Student: The target is a 2Fe-2S ferredoxin-type domain-containing protein from Chlamydiota, and the binder is a nanobody of 119 residues. Ferredoxin domains of this type hold an iron-sulfur cluster and pass electrons.
Target sequence: MVKIKFHQAQKELNVSSGSEFLDIPGLPIQFGCKHGTCGTCSIRILCGMENLTKISPREGQTLKQKDLDPTHRLACQCAINGPVEIF
Starting nanobody: QVQLVESGGGLVQPGGSLRLSCAASGFTINDYYTYWVRQAPGKGPEWLSHMSAKSGTTKYTDSVKGRFTISRDNAKNTLYLQMNSLKPDDTAVYYCVAADAEYGSPPYWGQGTQVTVSS

Co-folded model of the target and the binder:
């Protein structure tokens, strides 16, 4: 089990390693296109960036185009493999 | 070796001002996204402000907008946070953070500087 902590939403969950964010119920995240193109599911990572799925060029391009700085990820493109804390 | 060192924290009365500095070494600060984050006792960390790499575009969280100003001196390789109209709720450890413009890399953190706003 790995911990996901949302500091601003004051939520903490334990999930199986390798779980995709799209499949985890109850996350305080709004999903849109689910393809990494709209930016609706953006989250700002406090720590544990290395515990998320490797960022693809498409995800990176979307973040830059949406003026989201490099501390962000698109949750719809992520699986969690270790502890992560999110603002 | 990358290093961020914060300074300028201290005790100040409500309504007062402080200027925090973050000296960067091992990289050119202009090439990085740079941030101020604070952590108050008993609260989660709060992102306050950032400055974009190269362009220097700034953004602020609502709680500090109009009171705090992020700036950068590329000749000194240093990030600043000017804090005005300080309130007791601003009491926290303040961290300087730098992120590579390459997305997906973990950011670098300083060790923090304590700011205390109290009579």
């Amino acid at each position: 089990m790995v911990k996901i902590k949302f500091h601003q939403a004051q939520k903490e969950l334990n999930v199986s390693s390798g779980s995709e964010f799209l499949d985890i119920p109850g996350l305080p995240i709004q999903f849109g296109c689910k393809h990494g193109t709209c930016g609706t599911c953006s989250i700002r990572i406090l720590c544990g960036m290395e515990n998320l799925t490797k960022i693809s060029p498409r995800e990176g391009q979307t973040l830059k185009q949406k003026d989201l700085d490099p501390t962000h990820r698109l949750a719809c493109q992520c699986a969690i493999n270790g502890p992560v804390e999110i603002f | 070796q990358v290093q961020l060192v914060e300074s300028g924290g201290g005790l100040v009365q409500p309504g007062g001002s402080l200027r925090l500095s973050c000296a960067a070494s091992g990289f050119t600060i202009n090439d990085y996204y740079t941030y101020w984050v604070r952590q108050a006792p008993g609260k989660g960390p709060e992102w306050l402000s950032h400055m974009s790499a190269k362009s220097g575009t700034t953004k602020y969280t609502d709680s500090v907008k109009g009171r705090f100003t992020i700036s950068r001196d590329n000749a000194k390789n240093t990030l600043y946070l000017q804090m005005n109209s300080l309130k007791p709720d601003d009491t926290a450890v303040y961290y300087c953070v730098a992120a590579d413009a390459e997305y997906g890399s973990p950011p670098y953190w300083g060790q923090g500087t304590q700011v205390t706003v109290s009579s």
How does the starting design sit, and how far can we trust the picture?

Tutor: Every structure here is computed, and so is every outcome: we hear how a swap shifts the expected binding, not what a test tube shows. Whether any of these designs really binds is unknown. Residues are numbered straight along each chain, not by an antibody scheme.

In the model, Y103 in CDR3 is the centrepiece. It packs against the target's I55, L63, K64, D69 and P70, and its side chain hydrogen-bonds to the backbone of L68. From CDR1, Y33 lies on D69 and P70, while Y35 packs on D69 and T71 and hydrogen-bonds to D69. K59 in CDR2 forms a salt bridge with the target's D67. The framework joins in too: V37 and W47 reach F87, W47 also covers R44, and P45 and W109 rest on L46. So the surface is a mix of greasy patches and charged residues.

Student: The first step makes two swaps in CDR3, D100E and S105M. What happens?

Tutor: The pair is more likely to bind than the start, by the model, so both swaps are carried forward. The contacts hardly explain it: residue 100 only grazes the target's P70 before and after, and residue 105 only grazes M49. Methionine does offer more greasy surface than serine, which may help beside M49, but the two swaps come together and neither can claim the credit.

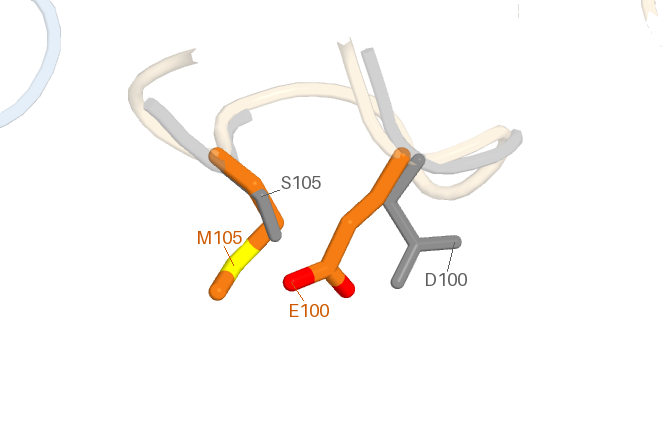
D100E and S105M in close-up, old side chains gray and new ones orange, with no target residue (blue) close enough to be drawn. Only one of the repeated predictions is pictured each time, with dashes for its possible hydrogen bonds; the description keeps to bonds found in a majority of the models.

Student: Next is H50I in CDR2, trading an aromatic, polar side chain for a greasy one.

Tutor: It is about as likely to bind as the running best, by the model, so H50 stays. The binder's H50 has only a light touch on the target's D69, and I50 adds an equally light one on R44. Around it, Y35 gains contact with D69 while Y103 loses its own, and V37 lets go of F87. Those shifts may simply offset one another.

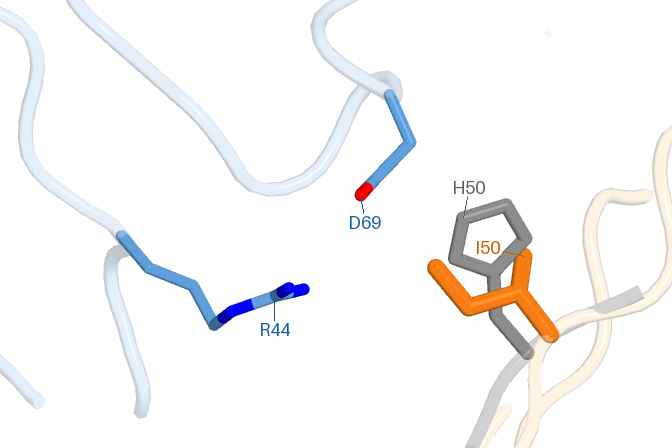
H50I in close-up, with the target's R44 and D69.

Student: Then Y35Q, in CDR1. Glutamine is polar and can still hydrogen-bond.

Tutor: It is less likely to bind, by the model, and Y35 is kept. In the running best, Y35 packs on the target's T71. Q35 hydrogen-bonds to both D69 and T71, yet that doesn't rescue it. Probably the lost aromatic surface matters more than the polar contacts gained.

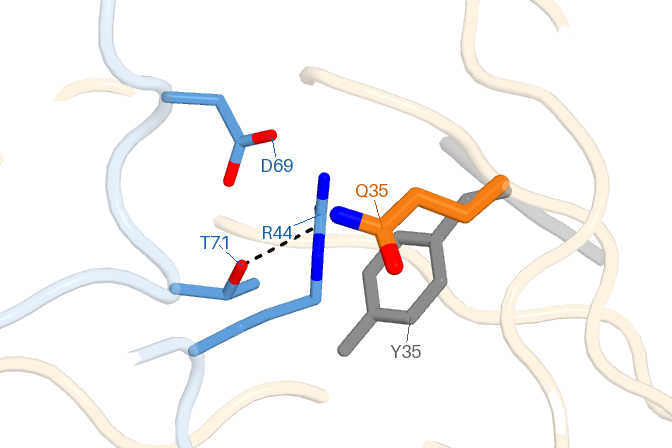
Y35Q in close-up, with the target's R44, D69 and T71.

Student: The next step is G104K, which puts a long, charged side chain where CDR3 has none.

Tutor: This one is much less likely to bind, by the model, and is dropped. G104 sits lightly against the target's M49, I55 and P70, whereas K104 holds no lasting contact at all. Its neighbour Y103 suffers: it picks up M49 but loses K64, D69 and the hydrogen bond to the backbone of L68. A likely reason is size, with the lysine too bulky for this spot.

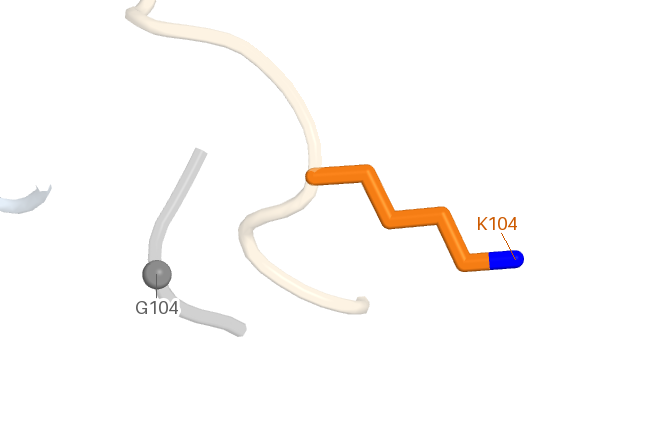
G104K in close-up, the old binder laid onto the new pose, with no target residue close enough to be drawn.

Student: Now Y33W in CDR1, one aromatic for a larger one.

Tutor: It is more likely to bind than the running best, by the model, so W33 joins E100 and M105. Both side chains pack on the target's D69 and P70. Tryptophan has the broader ring system, which plausibly covers that patch better. Y35 also regains its packing and hydrogen bond with D69, while P45 loses a backbone hydrogen bond to Q8.

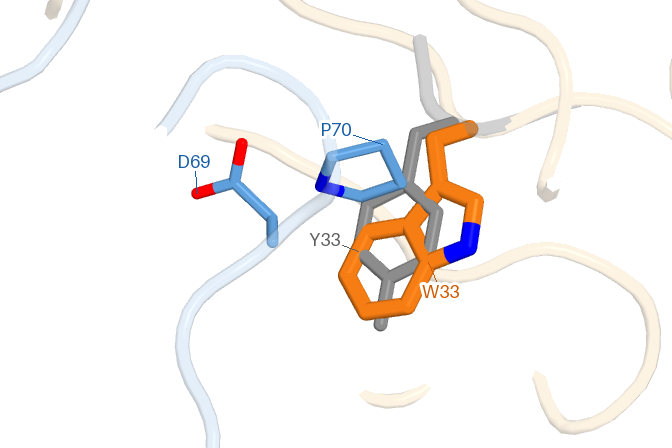
Y33W in close-up, with the target's D69 and P70.

Student: What about W33N at that same position, small and polar instead of large and aromatic?

Tutor: It is much less likely to bind, by the model, and W33 stays. The packing on the target's D69 and P70 belongs to the tryptophan. With asparagine, the model finds no placement it trusts, so there are no new contacts to read. The inference is that this patch needs a wide aromatic surface, which asparagine can't supply.

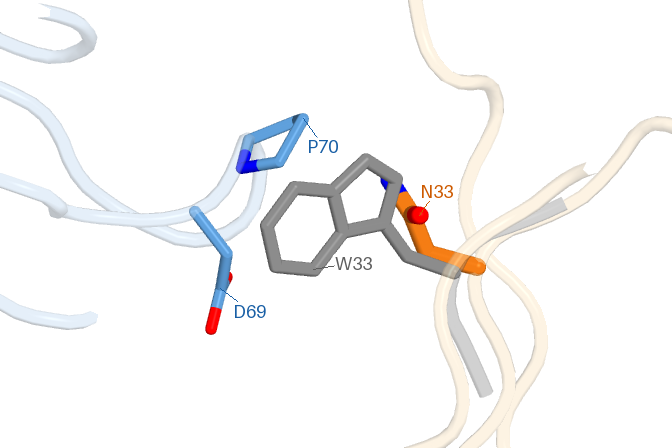
W33N in close-up, with the target's D69 and P70.

Student: The next step pairs Y35N in CDR1 with G104S in CDR3.

Tutor: Together they are less likely to bind, by the model, and neither is kept. N35 just brushes the target's L46, where Y35 had packed on D69 and T71 and hydrogen-bonded to D69. S104 does gain hydrogen bonds to E50, through both its backbone and its side chain, but the whole nanobody settles in a different pose. Losing the tyrosine's ring is a plausible cause, though the pair can't be untangled.

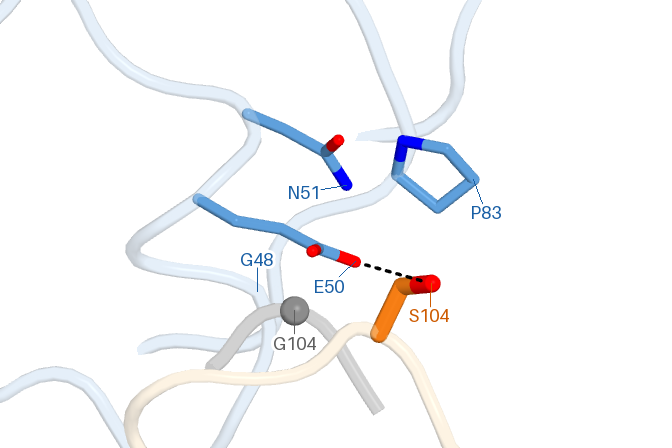
G104S in close-up, the old binder laid onto the new pose, with the target's G48, E50, N51 and P83.

Student: Now a swap at the centrepiece: Y103D.

Tutor: It is much less likely to bind, by the model, so Y103 remains. In the running best, Y103 packs on the target's I55, L63, K64, D69 and P70, and its side chain hydrogen-bonds to the backbone of K64 and L68. D103 keeps only I55. A short, acidic side chain presumably can't fill the space of a large aromatic one, and it suits a greasy neighbourhood poorly.

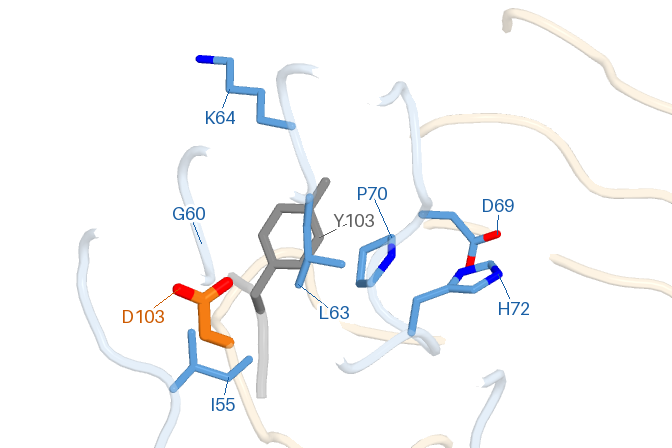
Y103D in close-up, with the target's I55, G60, L63, K64, D69, P70 and H72.

Student: Next come E102L and G104Q together, both in CDR3.

Tutor: The pair is much less likely to bind, by the model, and is set aside. L102 loses even the faint touch E102 had on the target's P70. Q104 looks busy, packing on K54 and I55 and hydrogen-bonding to the backbone of I55, yet Y103 loses K64. Bulk at 104 may again be the trouble, but this step doesn't isolate it.

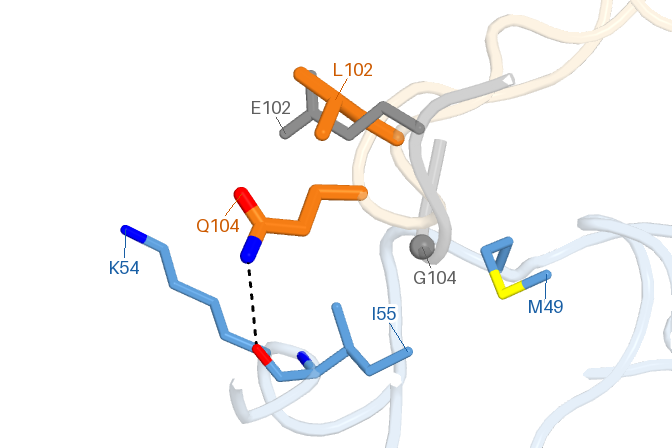
G104Q and E102L in close-up, with the target's M49, K54 and I55.

Student: Then Y35K with E102M. Could a lysine at 35 pair with the acidic D69?

Tutor: By the model, this pair is much less likely to bind, and both swaps are dropped. Opposite charges sound promising on paper, but no trustworthy pose emerges, so no such pairing can be claimed. What goes is Y35's packing on the target's D69 and T71 and its hydrogen bond to D69. Losing that aromatic ring is the likelier culprit, since E102 only skims P70, but the two swaps aren't separated.

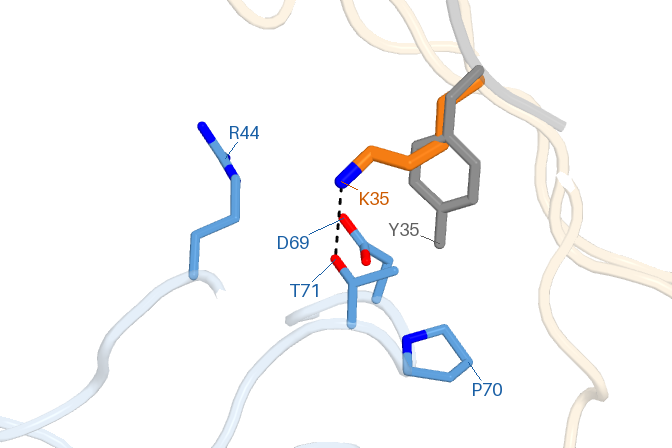
Y35K in close-up, with the target's R44, D69, P70 and T71.

Student: P106W is next, a big aromatic in place of a CDR3 proline.

Tutor: It is less likely to bind, by the model, so P106 stays. The proline lightly meets the target's M49 and E50, while W106 packs on C47, G48 and E50, and P45 gains a backbone hydrogen bond to Q8. More contact, then, but a poorer prediction. Perhaps so large a side chain strains the loop; the contacts themselves don't show why.

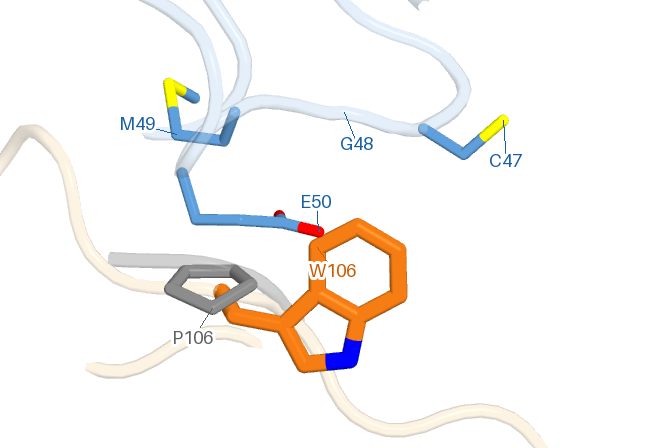
P106W in close-up, with the target's C47, G48, M49 and E50.

Student: Let's return to position 100 with E100S, which removes the charge.

Tutor: It is about as likely to bind as the running best, by the model, and E100 is retained. Glutamate and serine alike only graze the target's P70. The charge at 100 therefore seems to matter little. That makes M105 a candidate for the gain in the first step, though it was never tried alone.

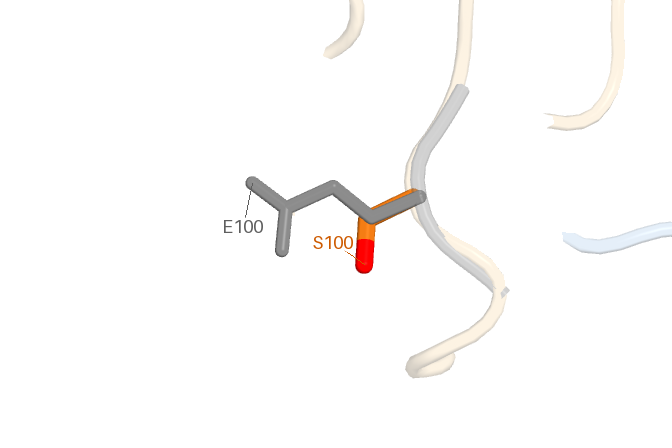
E100S in close-up, with no target residue close enough to be drawn.

Student: And E102D, which keeps the charge but shortens the side chain?

Tutor: No real change: it is about equally likely to bind, by the model, and E102 stays. Either acid has just a glancing contact with the target's P70, so a slightly shorter side chain has little to lose.

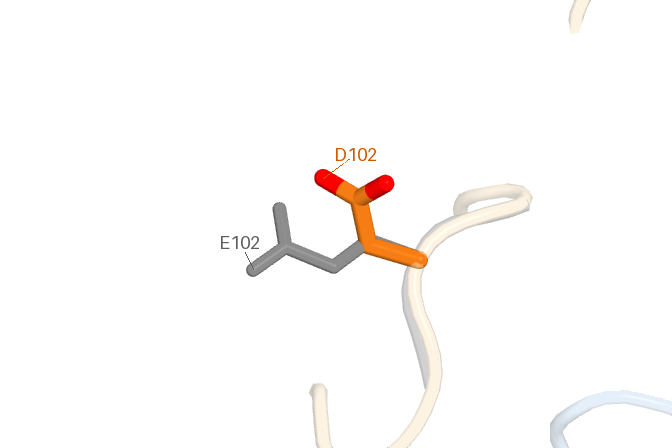
E102D in close-up, with no target residue close enough to be drawn.

Student: Y35A comes next, cutting the side chain at 35 down to almost nothing.

Tutor: It is less likely to bind, by the model, and Y35 is kept. A35 has no lasting contact, so the packing on the target's D69 and T71 and the hydrogen bond to D69 all go. Neighbours shift to compensate: W33 reaches T71 and W47 reaches L46. But V37 loses F87, P45 loses L46 and Y103 loses D69. Since this swap is alone, it supports the idea that the tyrosine itself contributes.

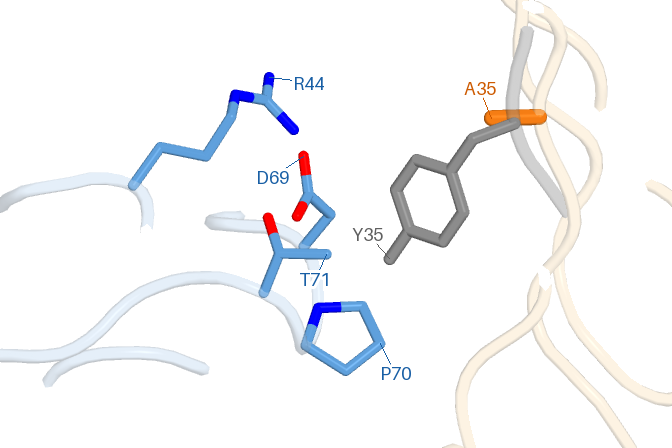
Y35A in close-up, with the target's R44, D69, P70 and T71.

Student: Now Y103I, which is greasy but not aromatic.

Tutor: It is much less likely to bind, by the model, so Y103 holds its place. I103 still packs on the target's I55, L63 and P70, but K64 and D69 are lost, along with the hydrogen bonds to the backbone of K64 and L68. Grease alone is apparently not enough; the spot seems to want the ring and the polar group together.

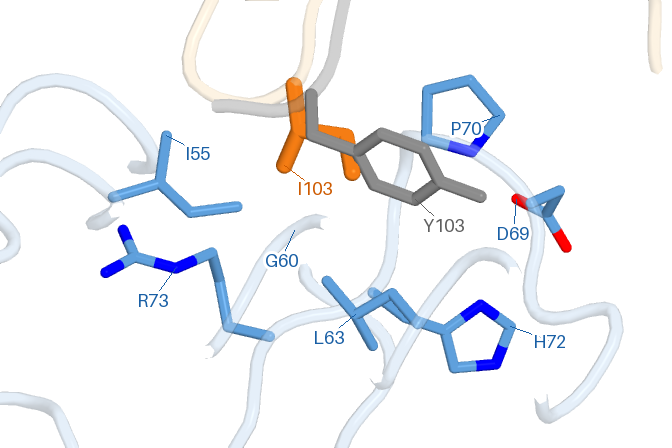
Y103I in close-up, with the target's I55, G60, L63, D69, P70, H72 and R73.

Student: If aromatics do well nearby, what does G104Y do?

Tutor: It is much less likely to bind, by the model, and G104 stays. Y104 packs on the target's I55, where glycine only skims M49, I55 and P70. This swap stands alone, as the lysine did, and the two side chains share little except bulk, so size is the probable objection.

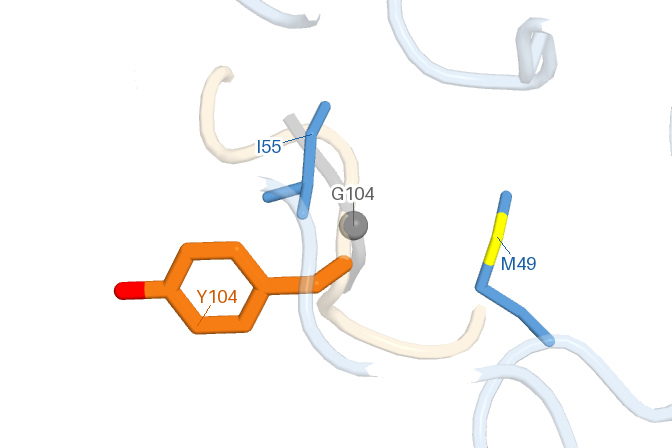
G104Y in close-up, with the target's M49 and I55.

Student: The next step is P107I, further along CDR3.

Tutor: It is more likely to bind than the running best, by the model, and is carried forward. P107 has no steady contact with the target, while I107 packs on M49 and T71. W47 gains L46, and W109's side chain hydrogen-bonds to the backbone of L46, though V37 loses F87 and P45 loses L46. A greasy side chain beside M49 is a sensible reason for the gain.

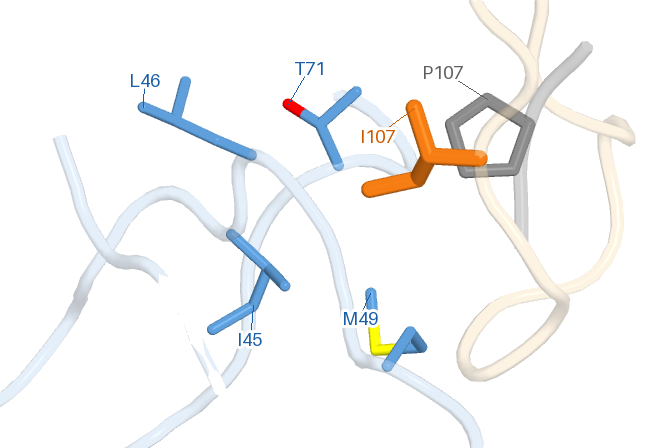
P107I in close-up, with the target's I45, L46, M49 and T71.

Student: So where does that leave the best design?

Tutor: The last one stands as the overall best, carrying D100E, S105M, Y33W and P107I. It is much more likely to bind than the start, by the model, and its predicted pose is a confident one.
Final nanobody: QVQLVESGGGLVQPGGSLRLSCAASGFTINDYWTYWVRQAPGKGPEWLSHMSAKSGTTKYTDSVKGRFTISRDNAKNTLYLQMNSLKPDDTAVYYCVAAEAEYGMPIYWGQGTQVTVSS

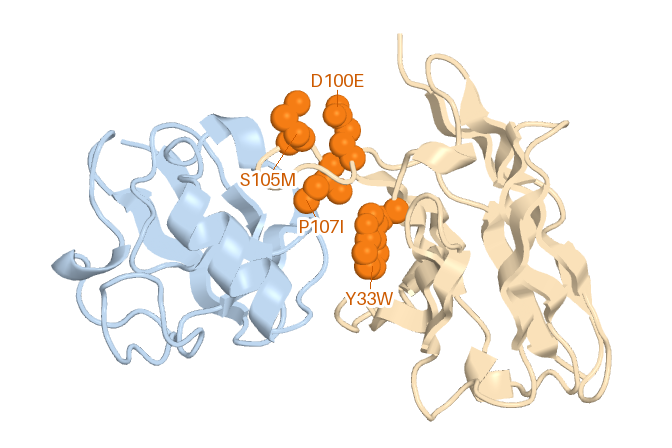
The whole final complex, target pale blue and binder pale orange, with the side chains that differ from the start as orange spheres.

Student: What does this target want from a binder, then?

Tutor: The predictions favor aromatic side chains over the target's D69, P70 and T71. Position 33 prefers tryptophan to tyrosine and does badly with asparagine. Position 35 favors tyrosine: glutamine and alanine each do worse alone, and asparagine and lysine do worse in pairs. Position 103 wants tyrosine, which combines a ring among I55, L63, K64 and P70 with a hydrogen bond to the backbone of L68; neither an acid nor a plain greasy residue replaces it.

Position 107 rewards a greasy isoleucine against M49 and T71. M105 may help in the same area, but it arrived with D100E, so that stays open. From the framework, W47, P45 and W109 cover L46, F87 and their surroundings, though none of them was varied.

As for what to avoid, keep 104 as glycine, since lysine and tyrosine each do much worse there, and leave P106 rather than put tryptophan in. Positions 100 and 102 tolerate the small changes tried alone, so they offer little to gain. Above all, don't count contacts: Q35, W106 and Y104 all make new ones, and the model still favors the residues they replace.